The target is a type I restriction endonuclease from Helicobacter.

Target sequence: MNSLCEITSSKRIFYSEYVEYGIPFYRSKEIIEFSKGNNPQNELFIDENKYNDIANKFGVPQANDILLTSVGTLGIPYLVPKDKKFYFKDGNLTWFKNFKNITSLFLFYWFKSPQGKEKLDSIAIGSTQQALTIAALKAVNIHLPHTDIIRILNEQLNGIQNKIENNTKQIQNLQAMRDMLLKAIFA

Starting binder sequence: MSSFDKTAADLRLARRKLAEIFQIAGNATHLEDKDDAIERIRKLYREWREIAARLDRRAERDAENAN

Co-folded model of the target and the binder:
Amino acid sequence: MNSLCEITSSKRIFYSEYVEYGIPFYRSKEIIEFSKGNNPQNELFIDENKYNDIANKFGVPQANDILLTSVGTLGIPYLVPKDKKFYFKDGNLTWFKNFKNITSLFLFYWFKSPQGKEKLDSIAIGSTQQALTIAALKAVNIHLPHTDIIRILNEQLNGIQNKIENNTKQIQNLQAMRDMLLKAIFA
Amino acid sequence: MSSFDKTAADLRLARRKLAEIFQIAGNATHLEDKDDAIERIRKLYREWREIAARLDRRAERDAENAN
Repeated sequence: MNSLCEITSSKRIFYSEYVEYGIPFYRSKEIIEFSKGNNPQNELFIDENKYNDIANKFGVPQANDILLTSVGTLGIPYLVPKDKKFYFKDGNLTWFKNFKNITSLFLFYWFKSPQGKEKLDSIAIGSTQQALTIAALKAVNIHLPHTDIIRILNEQLNGIQNKIENNTKQIQNLQAMRDMLLKAIFA
Repeated sequence: MSSFDKTAADLRLARRKLAEIFQIAGNATHLEDKDDAIERIRKLYREWREIAARLDRRAERDAENAN
């Protein structure tokens, strides 16, 4: 896995740095809700100046990066969408970035596959609260497809997931508008 | 089946097509089976494109009806 991308964590944000409005700050629970097709409730936020400082010094998640839940309910991947500013909590989410030679969608769907789930379960440590370490993730061997298949994946499929995600959001928005109109009519 | 139910079903089907594409890619090695894998991926991609077009047409119709 280490040969496909950089595997790292976010910088720690302390409780005193949370604000009422600002840049979203995601924990594992928000990532899990996104994986279910839901919008999370009771989000945390950080100040935009703090976000910009982190972006300049260390970097922030970019489109097509992957976050993986790595403690508790582990092994749930999140593909970072286009044009989304956010930061995320250290310790429980692992960050995959700077993909080399193959689209991040390959790894994303590997995590969702039965083979990927089985492998993550096999390297998880702990009994009550299981965890995936960065060292263990780096050591996972993933066989790359043939070069011609890599080309097809990189050229033709890289962005398809964003289209599906956008259509899901459109349905959720239409459902919310319909529910509001029905409440207004029958109130 | 409502427009929302049809769209949810199409999204699930589209996601399954993508998962199948990447499963086939992950199982194809540097071996002689690459051409079969490419043909299967191209077929699944064409099927995905049909679903995506259906989703786009339904989304346009639903936006018109919401006005």

All structures here are modelled, and every effect on binding is a prediction drawn from them rather than a measurement.

The first variant combines F4T in the binder's first helix with D56Q in its second, and computed binding goes down. In the starting baseline, F4 rests against target I171, L174, Q175 and R178, while D56 forms a salt bridge with target K163. The variant cannot be placed reliably on the target. Loss of hydrophobic surface, loss of charge or both could be responsible.

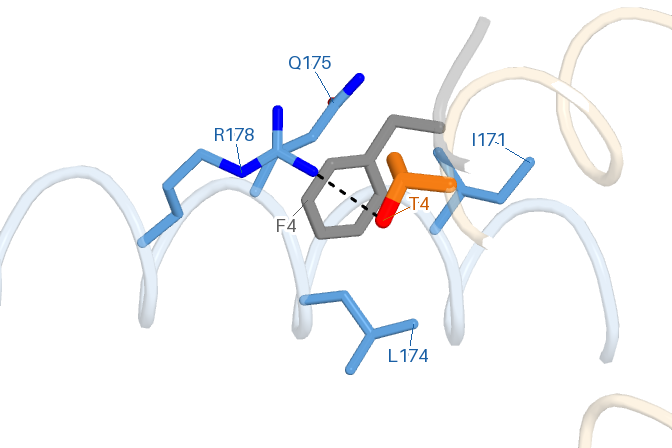
F4T beside target I171, L174, Q175 and R178, with the old side chain in gray, the new one in orange and target residues in blue. Here and below, any dashes link polar atoms that lie close in one sampled model; the discussion ignores those that don't recur across predictions.

With F22V and A25F, both in the first helix, predicted affinity falls sharply. Binder F22 ordinarily lies among target L105, F106, Y109, L153 and L157, and A25 meets target P145 and L153. The model gives no dependable arrangement for the variant, but valine may underfill a broad hydrophobic patch while phenylalanine crowds a site suited to alanine.

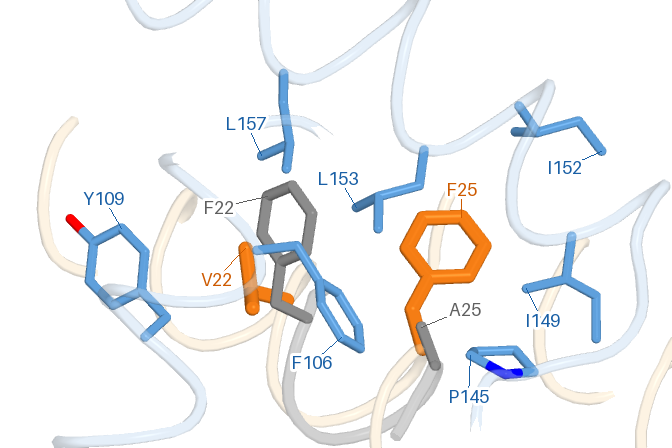
F22V and A25F with target F106, Y109, P145, L153 and L157.

Pairing A28D, in the loop between the helices, with D56A gives what is expected to be a much weaker binder. A28 originally grazes target P145, H146 and I149, and alanine at 56 cannot preserve the salt bridge to target K163. The new binding mode is uncertain, and the cost of adding one charge cannot be separated from that of removing the other.

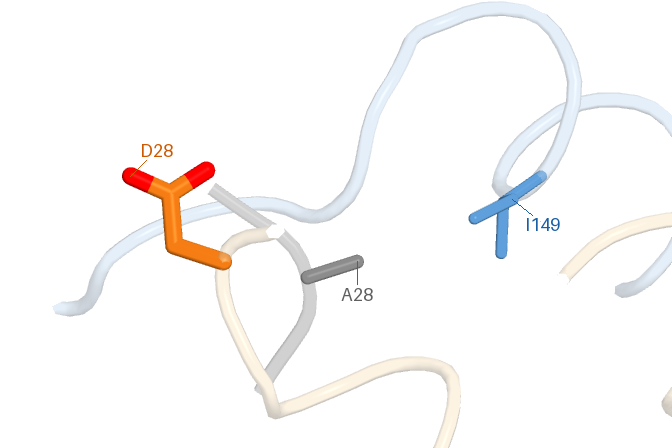
A28D beside target I149.

The single edit L31D, early in the second helix, raises predicted affinity. Leucine has no consistent partner on the target, whereas aspartate forms a hydrogen bond with H146 in a target loop. The gain plausibly comes from replacing an unused hydrophobic group with a short polar one that complements histidine. L31D enters the baseline.

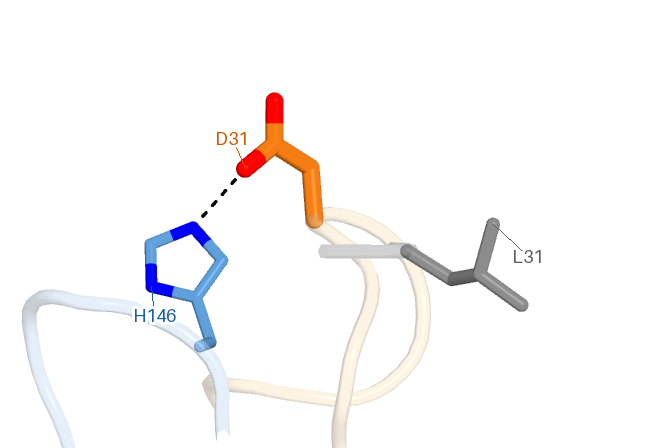
L31D and target H146, with the old binder laid onto the new pose.

Computed binding goes down with F22Y. Both rings contact target L105, F106, Y109 and L153, so the contacts alone do not explain the difference. One possibility is that the added hydroxyl gives up water in these largely nonpolar surroundings without finding a compensating hydrogen bond.

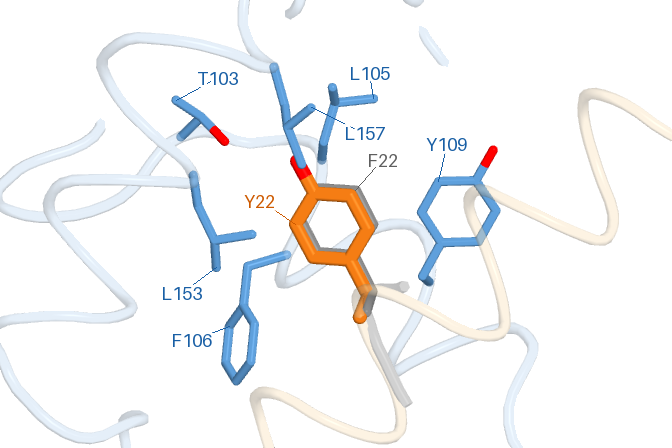
F22Y among target L105, F106, Y109, L153 and L157.

A variant carrying Y45I and A52N in the second helix is superior by the score. I45 retains the tyrosine's contact with target L157 and adds Q156, while N52 settles against target K163, which alanine scarcely reached. Elsewhere, binder L11, F22 and R42 pick up target Q170, L157 and I152 respectively, although binder T7, R15 and A25 lose some packing. A compact hydrophobe and a longer polar side chain may together seat the helices more favorably. Both edits are carried forward, with neither credited alone.

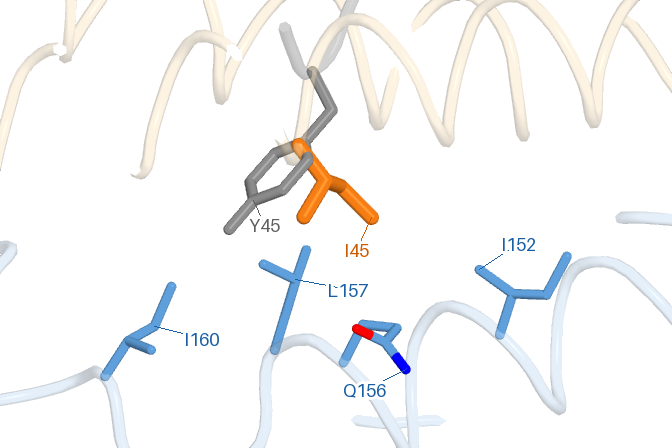
Y45I with target I152, Q156, L157 and I160.

Predicted affinity falls steeply when A19W accompanies I45V. Tryptophan in the first helix meets target Y109 just as alanine did, gaining no partner for its bulk. Valine keeps target Q156 but no longer reaches L157, and binder R42 parts from target I152. Crowding at 19 and thinner hydrophobic packing at 45 are both plausible causes.

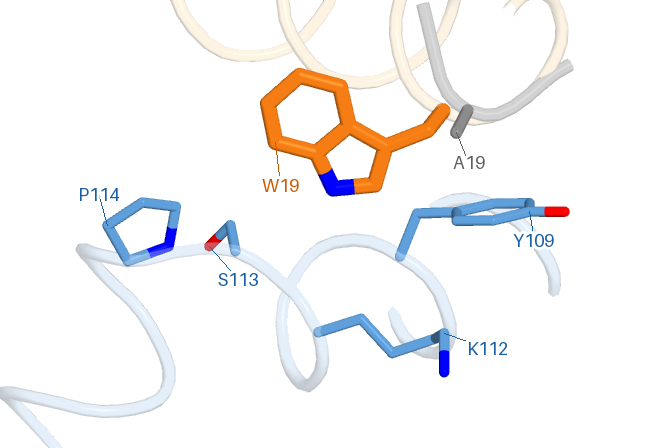
A19W near target Y109, K112, S113 and P114.

The first-helix pair A8T and A25L is far inferior by the score. Position 8 only skims target L174 with either side chain. L25 extends beyond alanine's contact with target P145 to F106, I149 and L153, but binder F22 loses target L153 and L157, and binder R42 loses target I152. The larger residue may wedge the surfaces apart, gaining local contacts at the expense of its aromatic neighbour.

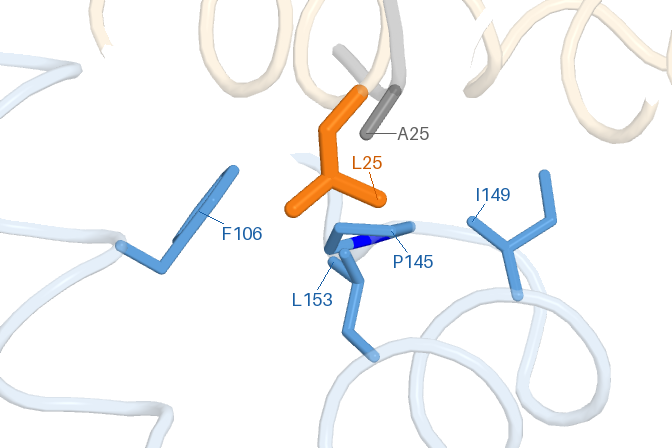
A25L among target F106, P145, I149 and L153.

The I38L variant, altered in the second helix, is expected to be a weaker binder. Isoleucine lies against target I149 and I152, while leucine shifts to D148 and I149. Binder R42 also loses target I152. Since the two side chains are the same size, shape is the likely cause, with leucine's branching directing nonpolar surface toward a charged residue.

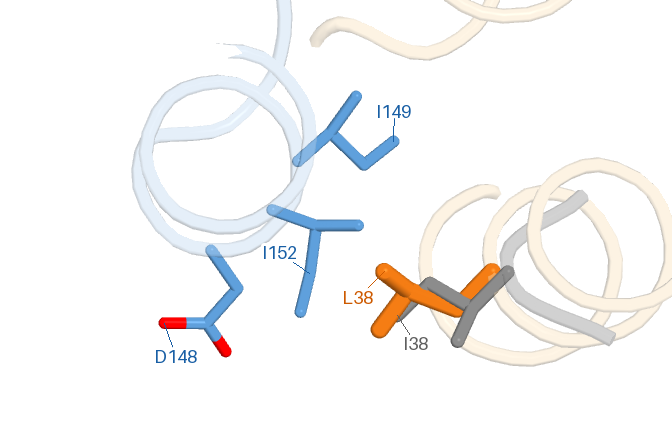
I38L beside target D148, I149 and I152.

With F4I and L55I, near opposite ends of the binder chain, computed binding goes up. In this baseline F4 contacts only target L174, whereas I4 also engages Q175 and R178. Binder T7 gains target I171, and binder L11 exchanges target Q170 for I164 and T168, although binder R42 and I45 give up some packing. I55 just brushes target N167, where leucine had no stable contact. The smaller residue at 4 may let the first helix lie closer to the target, but its effect is not isolated. Both edits join the baseline.

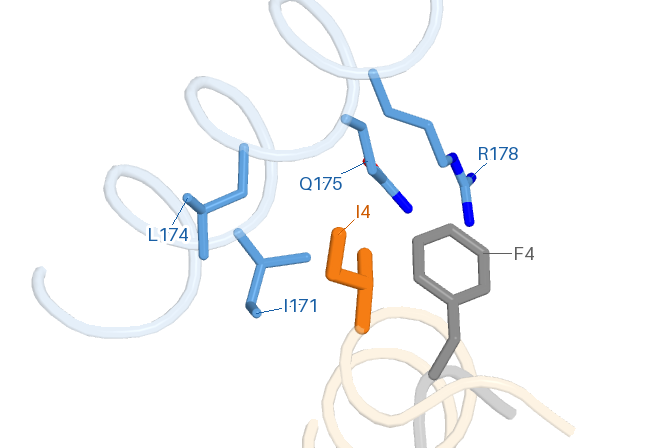
F4I with target I171, L174, Q175 and R178, the old binder superposed on the new pose.

K34G, in the second helix, leaves predicted affinity essentially unchanged. Lysine lies along target H146 and D148 and forms a salt bridge with the latter. Glycine makes only glancing contact with target H146 and I149, while binder I41 gains packing against I149. The salt bridge may contribute little, or the new packing may offset its loss. The baseline keeps K34.

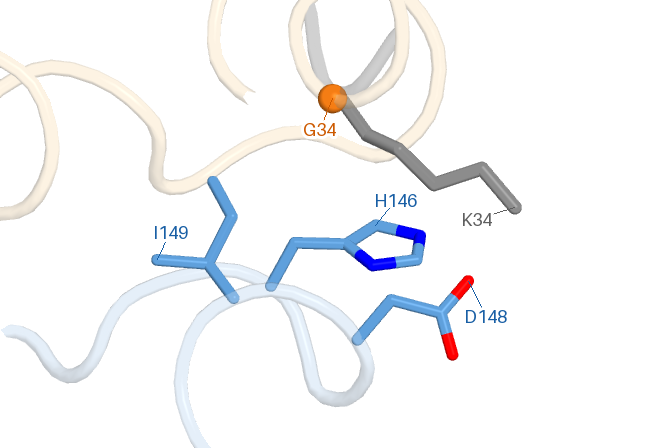
K34G near target H146, D148 and I149.

Combining I4E with N52L sends computed binding far down. E4 contacts target I171 and L174 but loses Q175 and R178, forming no salt bridge with the arginine. L52 trades the asparagine's hydrogen bond to target K163 for contact with I164. Despite additions such as a hydrogen bond from binder D5 to target Q175, binder A14 and L18 both lose target I164, and L18 also loses I160. Changing polarity at these two sites appears to unsettle the hydrophobic middle of the interface.

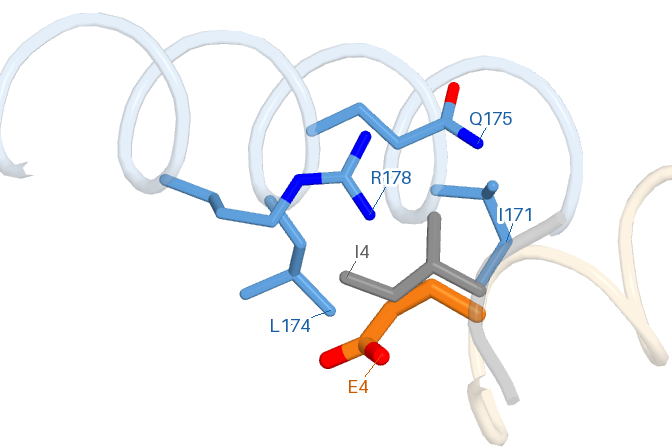
I4E beside target I171, L174, Q175 and R178.

The variant with I4W and R42I is inferior by the score. Tryptophan keeps target L174 but turns from Q175 and R178 toward M177 and L181. Binder T7 and L11 shift too, leaving target I171, I164 and T168 for L174 and Q170. In the second helix, I42 lacks even the arginine's faint contact with target I152. The large ring may draw the first helix out of register, although R42I could share the cost.

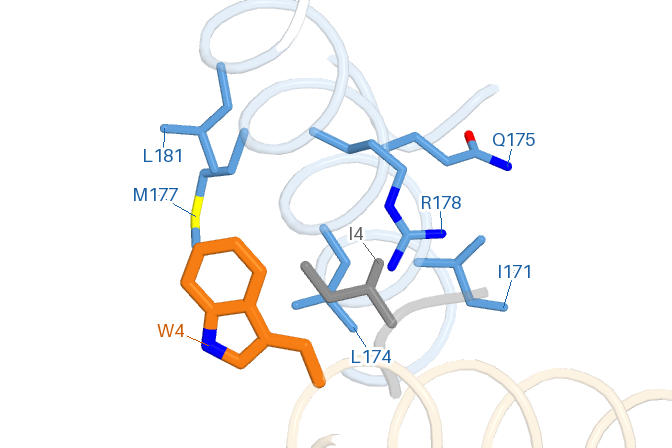
I4W with target L174, Q175, M177, R178 and L181.

Computed binding holds about level with A8E and W48I. Where alanine made only marginal contact, E8 leans on target I171 and hydrogen bonds to Q175. In the second helix, I48 replaces the tryptophan's packing against target I160 and K163 with a light touch on I160 and I164. Binder L18 also loses packing, and binder N52 its hydrogen bond. Gains and losses may cancel, and neither edit is retained.

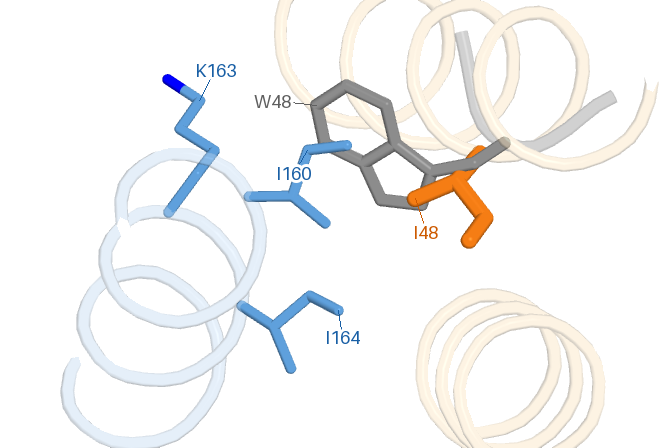
W48I near target I160, K163 and I164.

A14S and R42Y together are about equal to the baseline by the score. Serine in the first helix preserves alanine's contact with target I164, presumably because it is also small. Y42 engages target I152 more fully than arginine does, and binder I45 gains target Q156, while binder R15 loses target I164. These exchanges bring no clear net benefit, and the baseline stands.

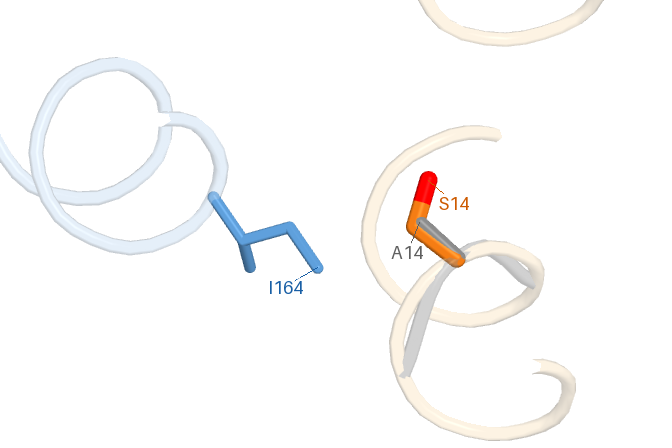
A14S beside target I164.

When A28D is paired with W48F, predicted affinity falls markedly. The backbone hydrogen bond between binder A28 and target H146 disappears, and D28 instead makes a backbone hydrogen bond to target H143 and lies against I149. F48 keeps target I160 but swaps K163 for I164, and binder A14, A25 and I45 lose packing. Both variants containing A28D fare poorly, which suggests that a charge beside hydrophobic target I149 disturbs the loop, though the edit is never tested alone.

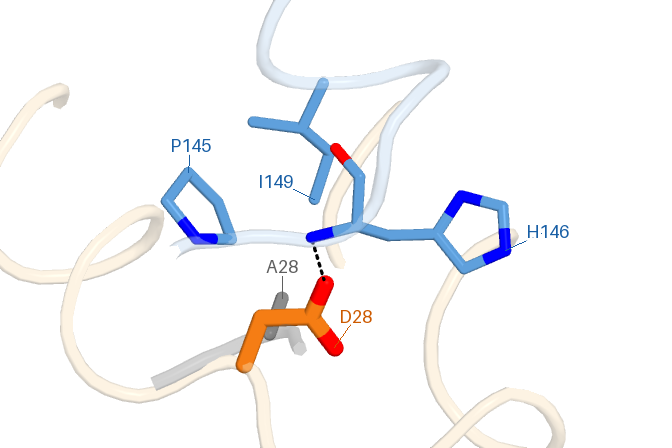
A28D with target P145, H146 and I149.

The N52Q variant is expected to bind about as well as the baseline. The longer amide moves its hydrogen bond from target K163 to N167 while still resting against K163. Meanwhile binder R49 loses its hydrogen bond to target Q156, and binder D56 its salt bridge to K163. The polar network seems to be rearranged without net gain, and N52 stays.

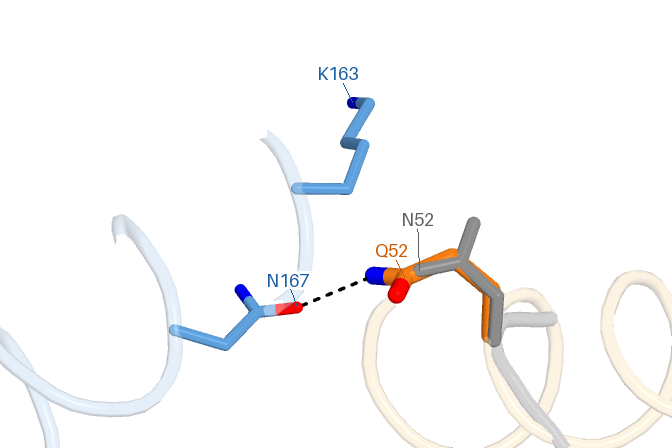
N52Q beside target K163 and N167.

With Q23F and G26A, at the end of the first helix, computed binding hardly moves. Position 23 remains peripheral, grazing target S113 as glutamine and Q115 as phenylalanine. A26 sets its methyl group against target F106, which glycine only approached. This edge apparently accepts extra nonpolar surface without rewarding it, and neither edit is kept.

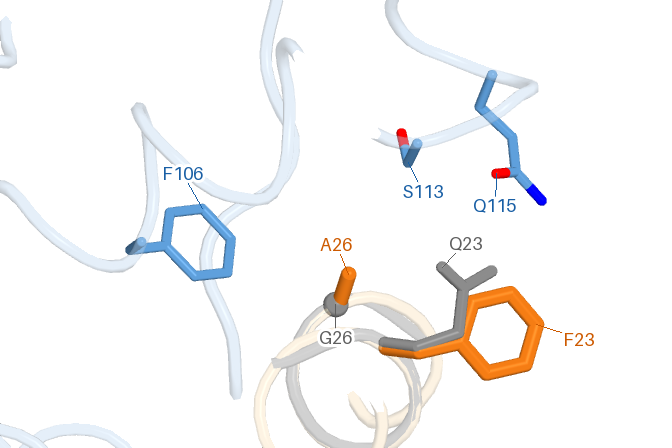
G26A and Q23F near target F106, S113 and Q115.

The best design overall carries F4I, L31D, Y45I, A52N and L55I, and is expected to be a much stronger binder than the starting sequence. Its interface is modelled with confidence.

Final binder sequence: MSSIDKTAADLRLARRKLAEIFQIAGNATHDEDKDDAIERIRKLIREWREINARIDRRAERDAENAN

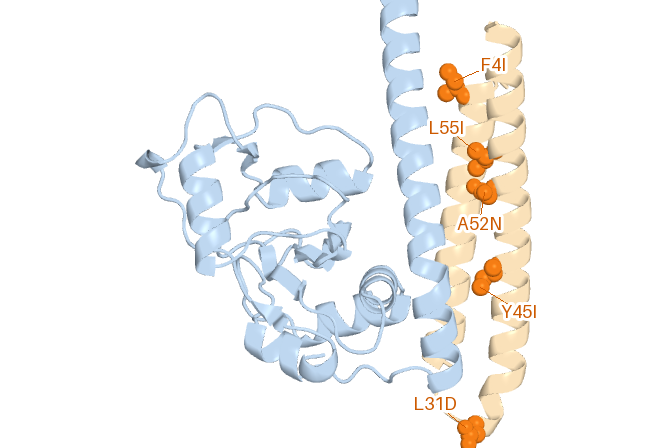
The final complex, with the target in pale blue, the binder in pale orange and side chains that differ from the start as orange spheres.

Against this target, the predictions favor a closely fitted hydrophobic face bordered by polar contacts. At its centre, binder F22 covers the target patch around L105, F106, Y109, L153 and L157, and is preferred to tyrosine. Binder L11 and L18 continue the packing along target I160, I164 and I171, with W48 alongside. Isoleucine is favored over leucine at binder position 38, facing target I149 and I152. It is also the preferred residue at 4 and 45, although that evidence comes from paired edits.

At the margins, the predictions favor binder D31 as a hydrogen bond partner for target H146 and, less certainly, an amide at binder position 52 near target K163. Binder K34 can be replaced at little predicted cost. The paired variants argue for keeping alanine at binder positions 19, 25 and 28 and aspartate at 56, and against bulk at 19 or 25, a negative charge at 28, and a polar or very large side chain at 4. Added contacts appear to be worth little when they displace the central hydrophobic packing.